Shaping a minibinder against a Hymenobacter STAS/SEC14 domain protein

The target was a STAS/SEC14 domain-containing protein from Hymenobacter, possibly a single domain of it.

Target sequence: MYDSHYLQVAIDVQNSWLYACWLGEIAQADLYKGVEVIVRIAQENGLSKLLNDNRYLTALRVTPADWYRSNGLKQLYTNGLHYVAWIYAPDMHARAMADGAMTKNIWPLTLTFEEYDVAVDWLRSMP

Starting design: SDRREEIKEEIKEIVKKLKKDPDNKELIEKLVEKLEELKDESGDDEEFVKFLKSMREAMKNFLKNGDPNKFKKKLLRKLLLTLQ

The predicted pose of the binder on its target:
Amino acid sequence: MYDSHYLQVAIDVQNSWLYACWLGEIAQADLYKGVEVIVRIAQENGLSKLLNDNRYLTALRVTPADWYRSNGLKQLYTNGLHYVAWIYAPDMHARAMADGAMTKNIWPLTLTFEEYDVAVDWLRSMP
Amino acid sequence: SDRREEIKEEIKEIVKKLKKDPDNKELIEKLVEKLEELKDESGDDEEFVKFLKSMREAMKNFLKNGDPNKFKKKLLRKLLLTLQ
């Protein structure tokens, strides 16, 4: 369990996955710390699935260069996360960054969603 | 190799047809076959082989159970992006 002004992380015990909810404006340091937290909790609990909820993210203050250099999806995979359901932010820059992250990483297997319920249904169907 | 690229192009054509005719079982069956062929031609690329196996199993599941949760289009898009 993790709770800060920019990120909430909780274990979904019923579904055996990690839920991460990003909040407000996200700066580079928040991103690095948030990914570190997500990876740590997933490893400590043996979780291979992440529901990454960006519906309440209002601004992503990370340049494209820094975004691609960080390669957060690769960090997730090397630390055991194999499936990511990525719910889009309303912010157009954040949406573009999400789409860009998908192009260079085969794993974790990541799909993007507009709706929470559809994301949940997909993530539940993964091994 | 030229064979691997030929199979990739065949898969892309099947996916384009499936976008227009998403429940065509013959096209899904052909896609399952071509994913297996591409896997056999990609033997040393472990992450790619794992991905092809995952996609093949998803397509087999669509043949058995349909697509009640509407994931097939998203998975086909992911497949196209991965084969670029």

All structures and binding effects described here were computed, not observed in experiments.

The starting design, an 84-residue minibinder, met the target with its third and fourth helices. On helix 3, Glu47 and Lys50 lay against target Trp107, with Glu47 also making a backbone hydrogen bond to it and Lys50 hydrogen-bonding to target His82. Binder Phe48 and Phe51 covered target Ile106, and Phe51 also reached Leu109.

On helix 4, Phe71 rested on target Asp121 and Trp122. Binder Lys74, Leu75 and Lys78 surrounded target Leu111, while Thr82 touched target Ile106. Lys74 also met target Phe113 and hydrogen-bonded to the backbone of Thr112; Lys78 lay across target Leu109 and bonded to the backbone of Met102 and Asn105.

Each candidate was made from the best design so far, called the parent, and compared with it. All mutations were in the binder.

1. F51A/K78R gave a large predicted loss. The complex could not be modelled with confidence. Alanine removed the ring that had covered target Ile106 and Leu109, while arginine put a broader charged group where lysine had met the target backbone. Either could have been responsible.

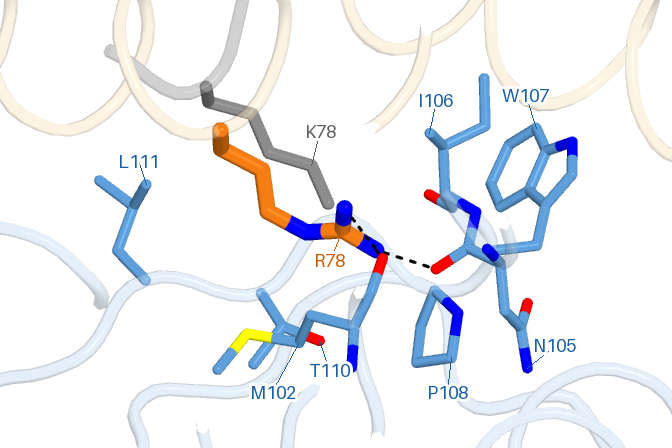
K78R beside target Met102, Asn105 and Leu111, with the old side chain gray, the new one orange and target residues blue. Each close-up shows one of several predicted models, with close polar atoms joined by dashes; some don't hold up in repeat predictions, and the text doesn't count them.

2. E47I/L75F ranked worse. Ile47 kept the backbone bond and packing at target Trp107 and added Ile106, while Phe75 stayed on target Leu111 and reached Trp122. These extra hydrophobic contacts did not explain the decline, and the two mutations could not be judged separately.

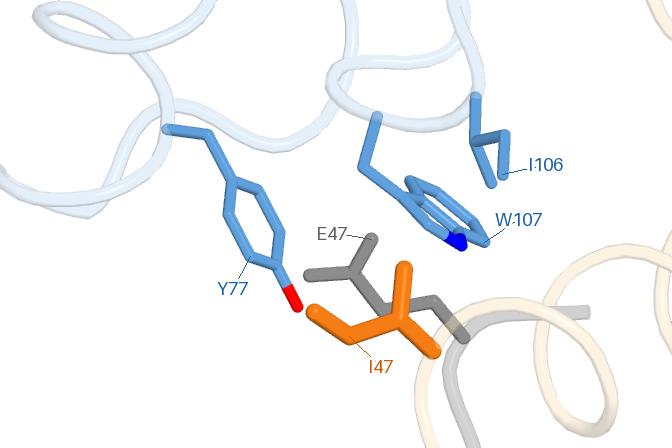
E47I with target Tyr77, Ile106 and Trp107.

3. With K78H, predicted affinity decreased sharply, and no reliable pose emerged. Histidine is shorter, stiffer and mostly uncharged, so it probably could not follow lysine's path across target Leu109 and Leu111 to the backbone beyond.

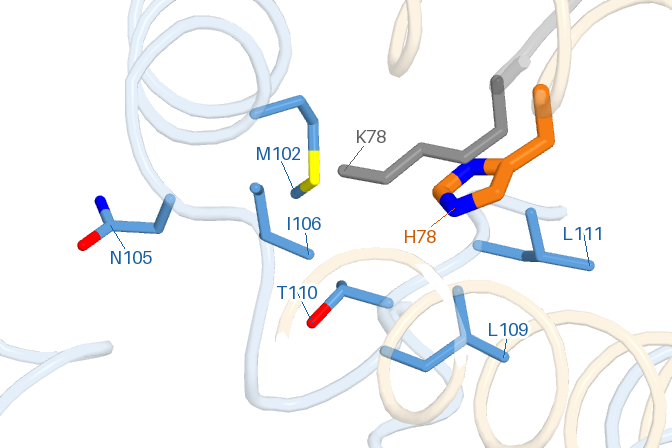
K78H, overlaid on the parent's pose, near target Asn105, Leu109 and Leu111.

4. K78N was computed to be strongly unfavorable. Asn78 only grazed target Leu109 and Thr110, giving up lysine's packing and both backbone bonds, and binder Glu47 no longer lay against target Trp107. A polar tip was apparently not enough without a long chain to carry it.

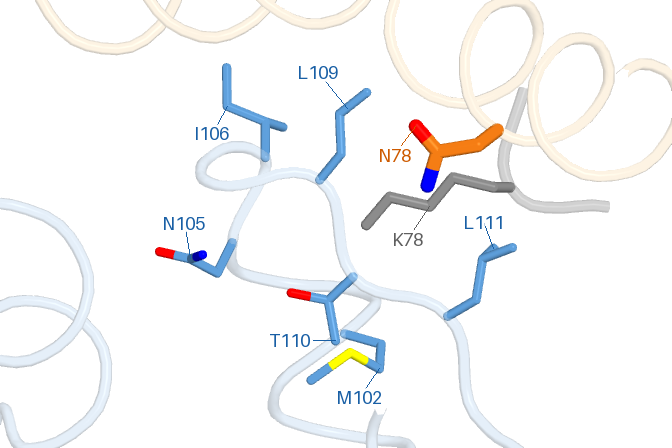
K78N among target Asn105, Leu109 and Thr110.

5. E47K/F71I ranked far worse and left the binder's placement uncertain. One mutation reversed a charge beside target Trp107; the other shrank the side chain on target Asp121 and Trp122. This candidate alone could not show which mattered.

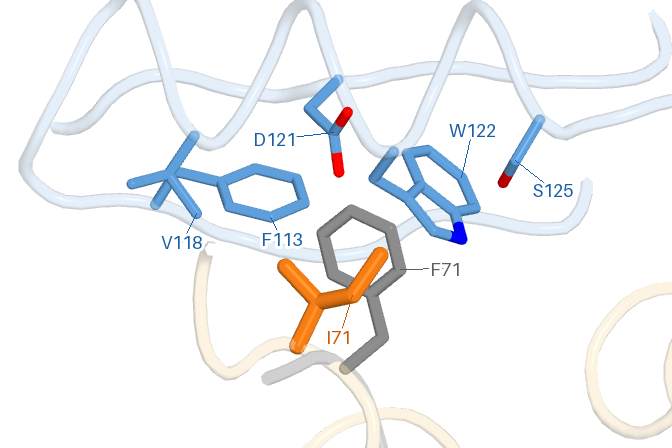
F71I with target Val118, Asp121 and Trp122.

6. F51W left predicted affinity essentially unchanged, so the parent was kept. Trp51 still covered target Ile106, hydrogen-bonded to its backbone and traded Leu109 for Trp107. Binder Lys70 gained a salt bridge to target Asp121, and Thr82 a bond to the backbone of target Asn105. However, Glu47 lost its packing on target Trp107 and Lys74 its packing on target Leu111, so gains and losses may have cancelled.

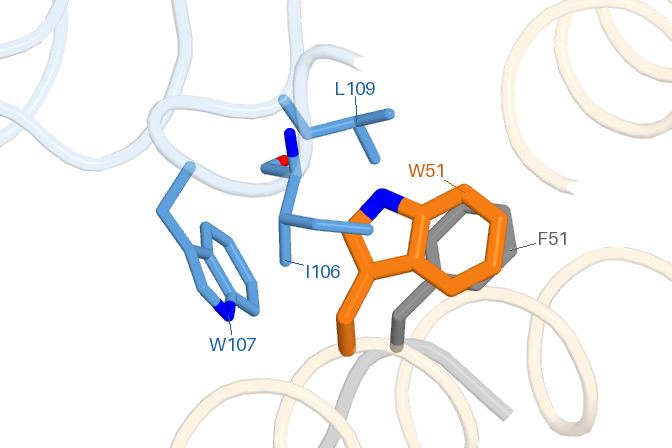
F51W beside target Ile106, Trp107 and Leu109.

7. F71D/T82Y brought a large predicted loss, with no dependable model of the complex. Aspartate put a negative charge near target Asp121 and removed packing on Trp122, while tyrosine added bulk by target Ile106. Repulsion and crowding were both plausible, but neither was isolated.

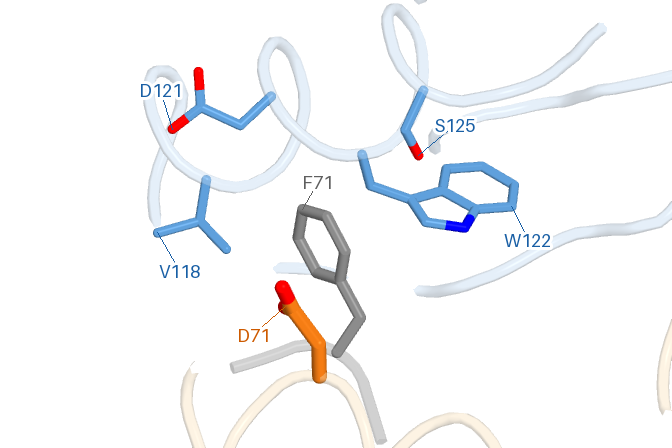
F71D, superimposed on the parent's pose, near target Asp121 and Trp122.

8. T82W ranked far worse. The indole kept threonine's contact with target Ile106 and added Asn105. Binder Phe71 also reached target Phe113, but Lys50 lost its hydrogen bond to target His82. Such distant changes suggested that the large ring had shifted how the binder sat.

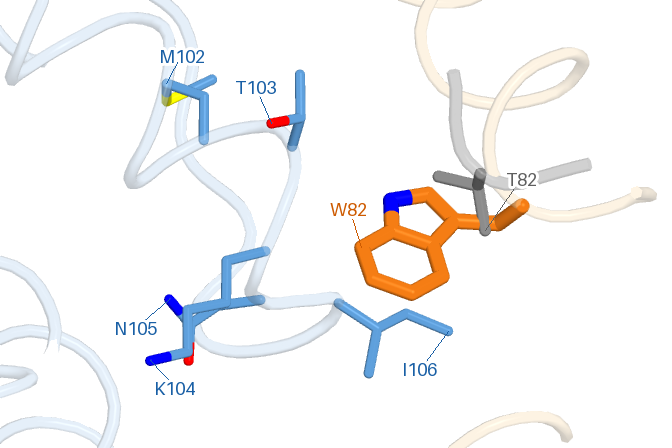
T82W along the target segment from Met102 to Ile106.

9. F51L lowered predicted affinity greatly, and the pose became unreliable. Leucine is hydrophobic but lacks a broad, flat face. Since tryptophan had been tolerated, the patch around target Ile106 seemed to need an aromatic ring.

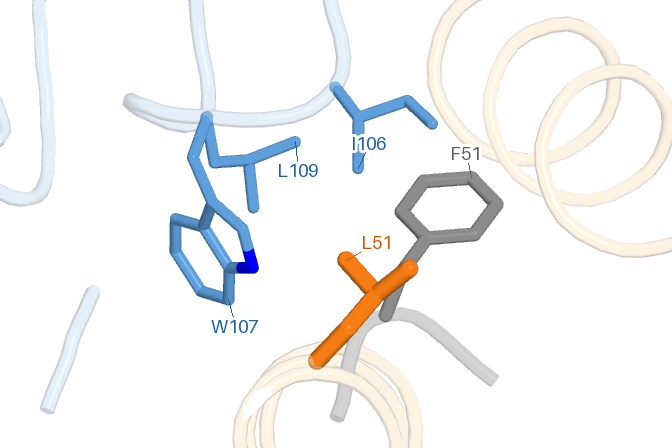
F51L with target Ile106, Trp107 and Leu109.

10. K78Y was computed to be unfavorable. The binder took a different pose, in which Tyr78 had no consistent contact with the target. Despite its length and hydroxyl, the rigid ring evidently did not replace a flexible lysine across target Leu109 and Leu111.

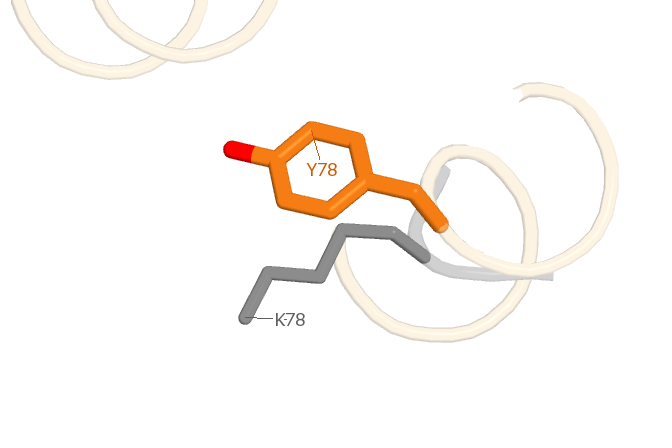
K78Y, with the parent laid onto the new pose and no target residue near enough to draw.

11. K50W produced a large predicted loss and no trustworthy pose. Lysine had lain along target Trp107 and hydrogen-bonded to His82. Two tryptophans can stack, but there may have been too little room for a second indole here.

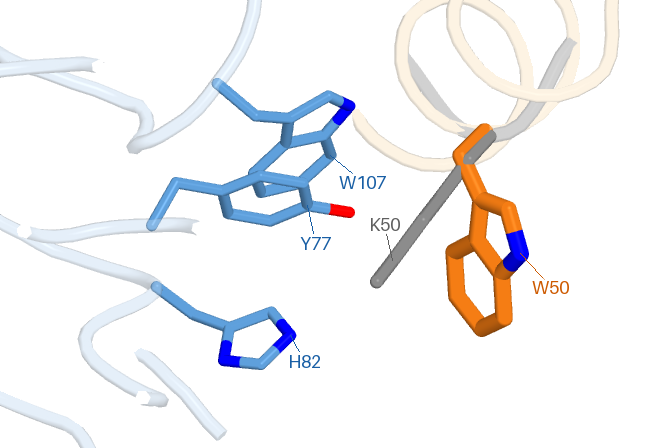
K50W, placed on the parent's pose, near target Tyr77, His82 and Trp107.

12. K50Y also ranked far worse, again without a convincing placement. Tyrosine's hydroxyl could in principle have bonded to target His82, so the result pointed more toward ring bulk beside target Trp107 as the difficulty.

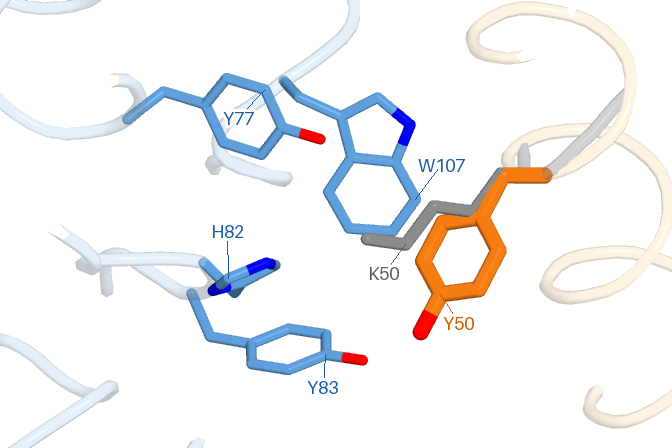
K50Y, overlaid on the parent's pose, with target Tyr77, His82, Tyr83 and Trp107.

13. F71I gave a predicted gain and became the parent. Ile71 kept phenylalanine's contacts with target Asp121 and Trp122 and added Val118, while binder Lys70 formed a salt bridge with target Glu115. A compact, branched side chain may have fitted this target helix more closely. The result also implicated E47K in candidate 5's loss.

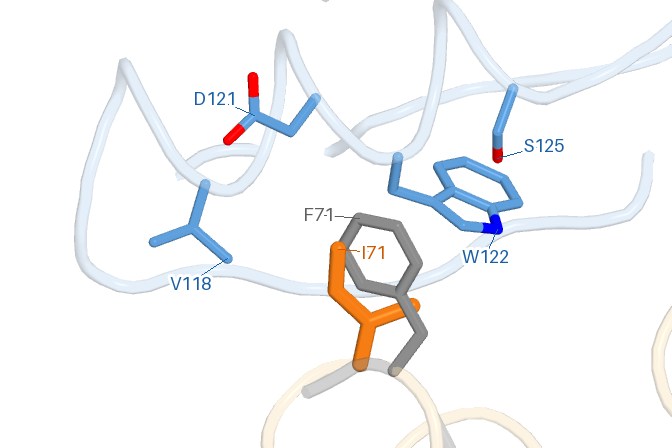
F71I against target Val118, Asp121 and Trp122.

14. With S54V, predicted affinity increased, and the mutation was carried forward. On helix 3, serine had touched target Trp107; valine instead rested on target Met126. A small hydrophobic group probably suited that nonpolar side chain better than a hydroxyl would.

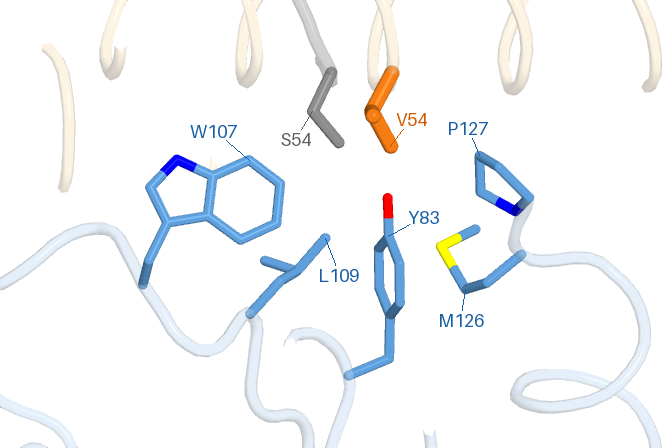
S54V among target Tyr83, Trp107, Met126 and Pro127.

15. A58W was computed to be strongly unfavorable. Alanine, one turn beyond Val54, had made no lasting target contact, whereas tryptophan reached target Ser125 and Met126. Binder Leu81 picked up target Thr103, but the Lys70 salt bridge and Ile71's contact with target Asp121 disappeared. The indole may have wedged that end of the interface apart.

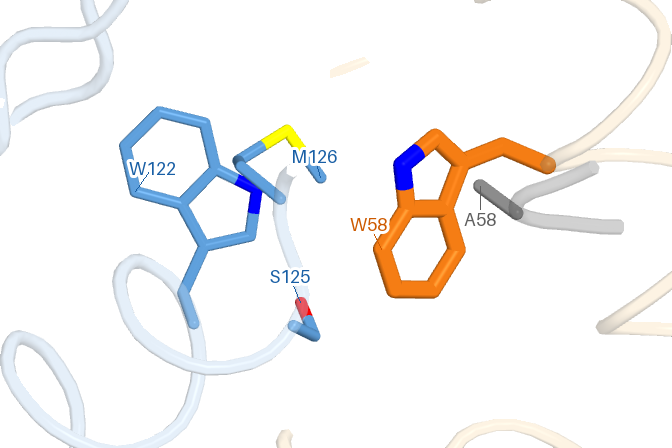
A58W beside target Trp122, Ser125 and Met126.

16. K78F ranked far worse and could not be placed reliably. In this parent, Lys78 lay on target Leu109 and Leu111 without its earlier backbone bonds, yet a hydrophobic ring was still no substitute. Lysine's slender shape, and perhaps its charge, seemed to matter beyond those bonds.

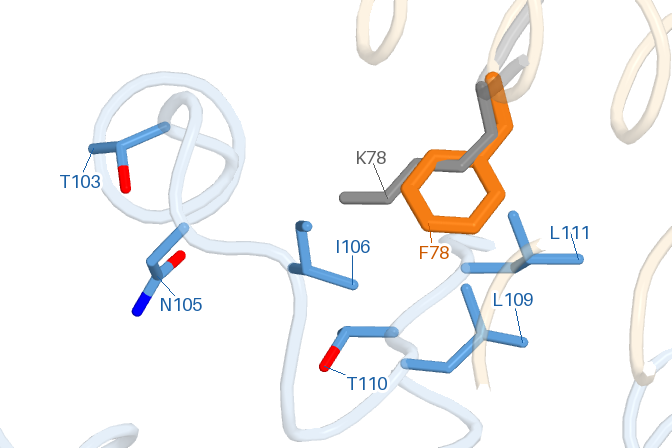
K78F, superimposed on the parent's pose, near target Ile106, Leu109 and Leu111.

17. K50G/L81Q was computed to be favorable and became the parent. Gly50 gave up the bond to target His82 and only brushed Trp107, and position 81 on helix 4 had no stable target contact before or after. Binder Val54 gained target Pro127, while Asn69, in a binder loop, settled on target Val118 and hydrogen-bonded to Asp121. The Lys70 salt bridge and Ile71's contact with target Asp121 were lost. Less bulk at position 50 may have let the binder reseat, though glutamine's share was unknown.

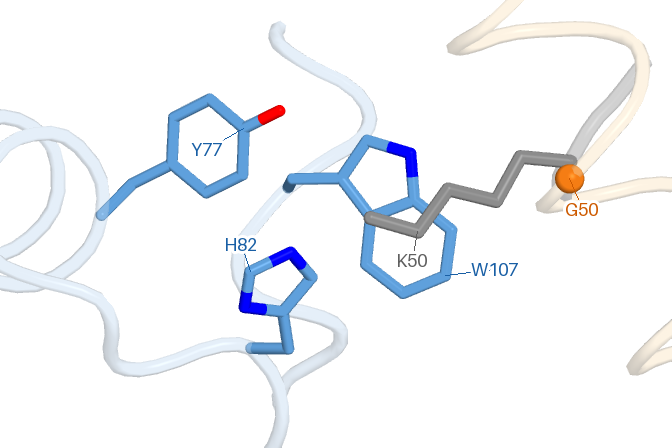
K50G with target Tyr77, His82 and Trp107.

18. E47K gave a predicted loss. Lys47 kept the packing on target Tyr77 and Trp107 and the backbone bond to Trp107, but lacked the hydrogen bond that the parent's glutamate made to Tyr77. Binder Lys78 regained its bond to the backbone of target Met102, yet Val54 left target Met126 and Pro127, and Asn69 left target Val118. A carboxylate accepting a bond from tyrosine may have helped hold the binder in position.

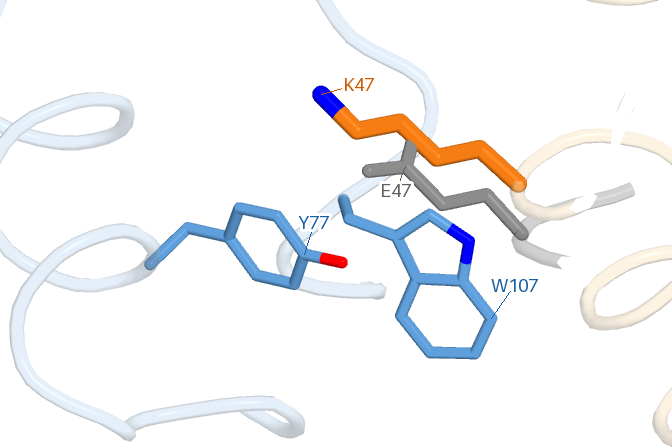
E47K beside target Tyr77 and Trp107.

The best design overall was candidate 17, carrying K50G/S54V/F71I/L81Q. It ranked far better than the start, and its interface was predicted with confidence.

Final design: SDRREEIKEEIKEIVKKLKKDPDNKELIEKLVEKLEELKDESGDDEEFVGFLKVMREAMKNFLKNGDPNKIKKKLLRKLLQTLQ

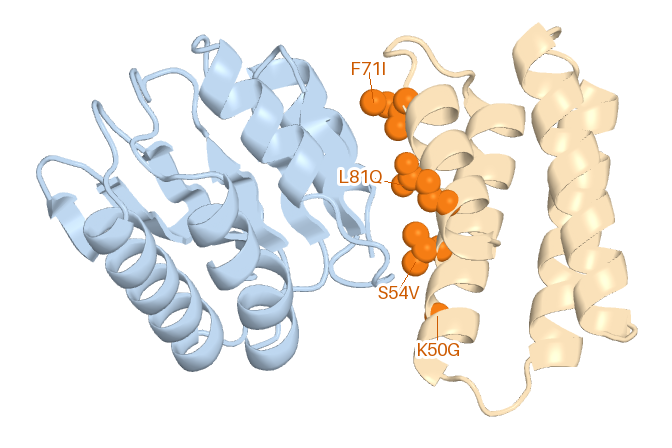
The final complex, with the target pale blue, the binder pale orange and the mutated side chains as orange spheres.

Against this target, the predictions favored close-fitting hydrophobic contacts with a few well-placed polar groups. On binder helix 3, they favored an aromatic ring at position 51 over target Ile106 and Trp107, glutamate at 47 bonded to target Tyr77, and a small hydrophobe, Val54, against target Tyr83, Met126 and Pro127. On helix 4, they favored compact Ile71 on target Trp122 and a long, flexible lysine at 78 across target Leu109, where every replacement tried ranked worse.

Other binder residues completed the modelled interface but were never mutated alone: Phe48 on target Ile106, Met55 on Leu109, Asn69 at Val118 and Asp121, Lys74 along Leu111 to Phe113, and Leu75 on Leu111. Position 50 appeared able to do without a side chain, at least alongside Gln81, and threonine was preferred to tryptophan at 82.

The predictions disfavored bulky rings at binder positions 50, 58, 78 and 82, leucine at 51 and lysine at 47. Added contacts were a poor guide by themselves; a side chain also had to fit without disturbing the rest of the interface.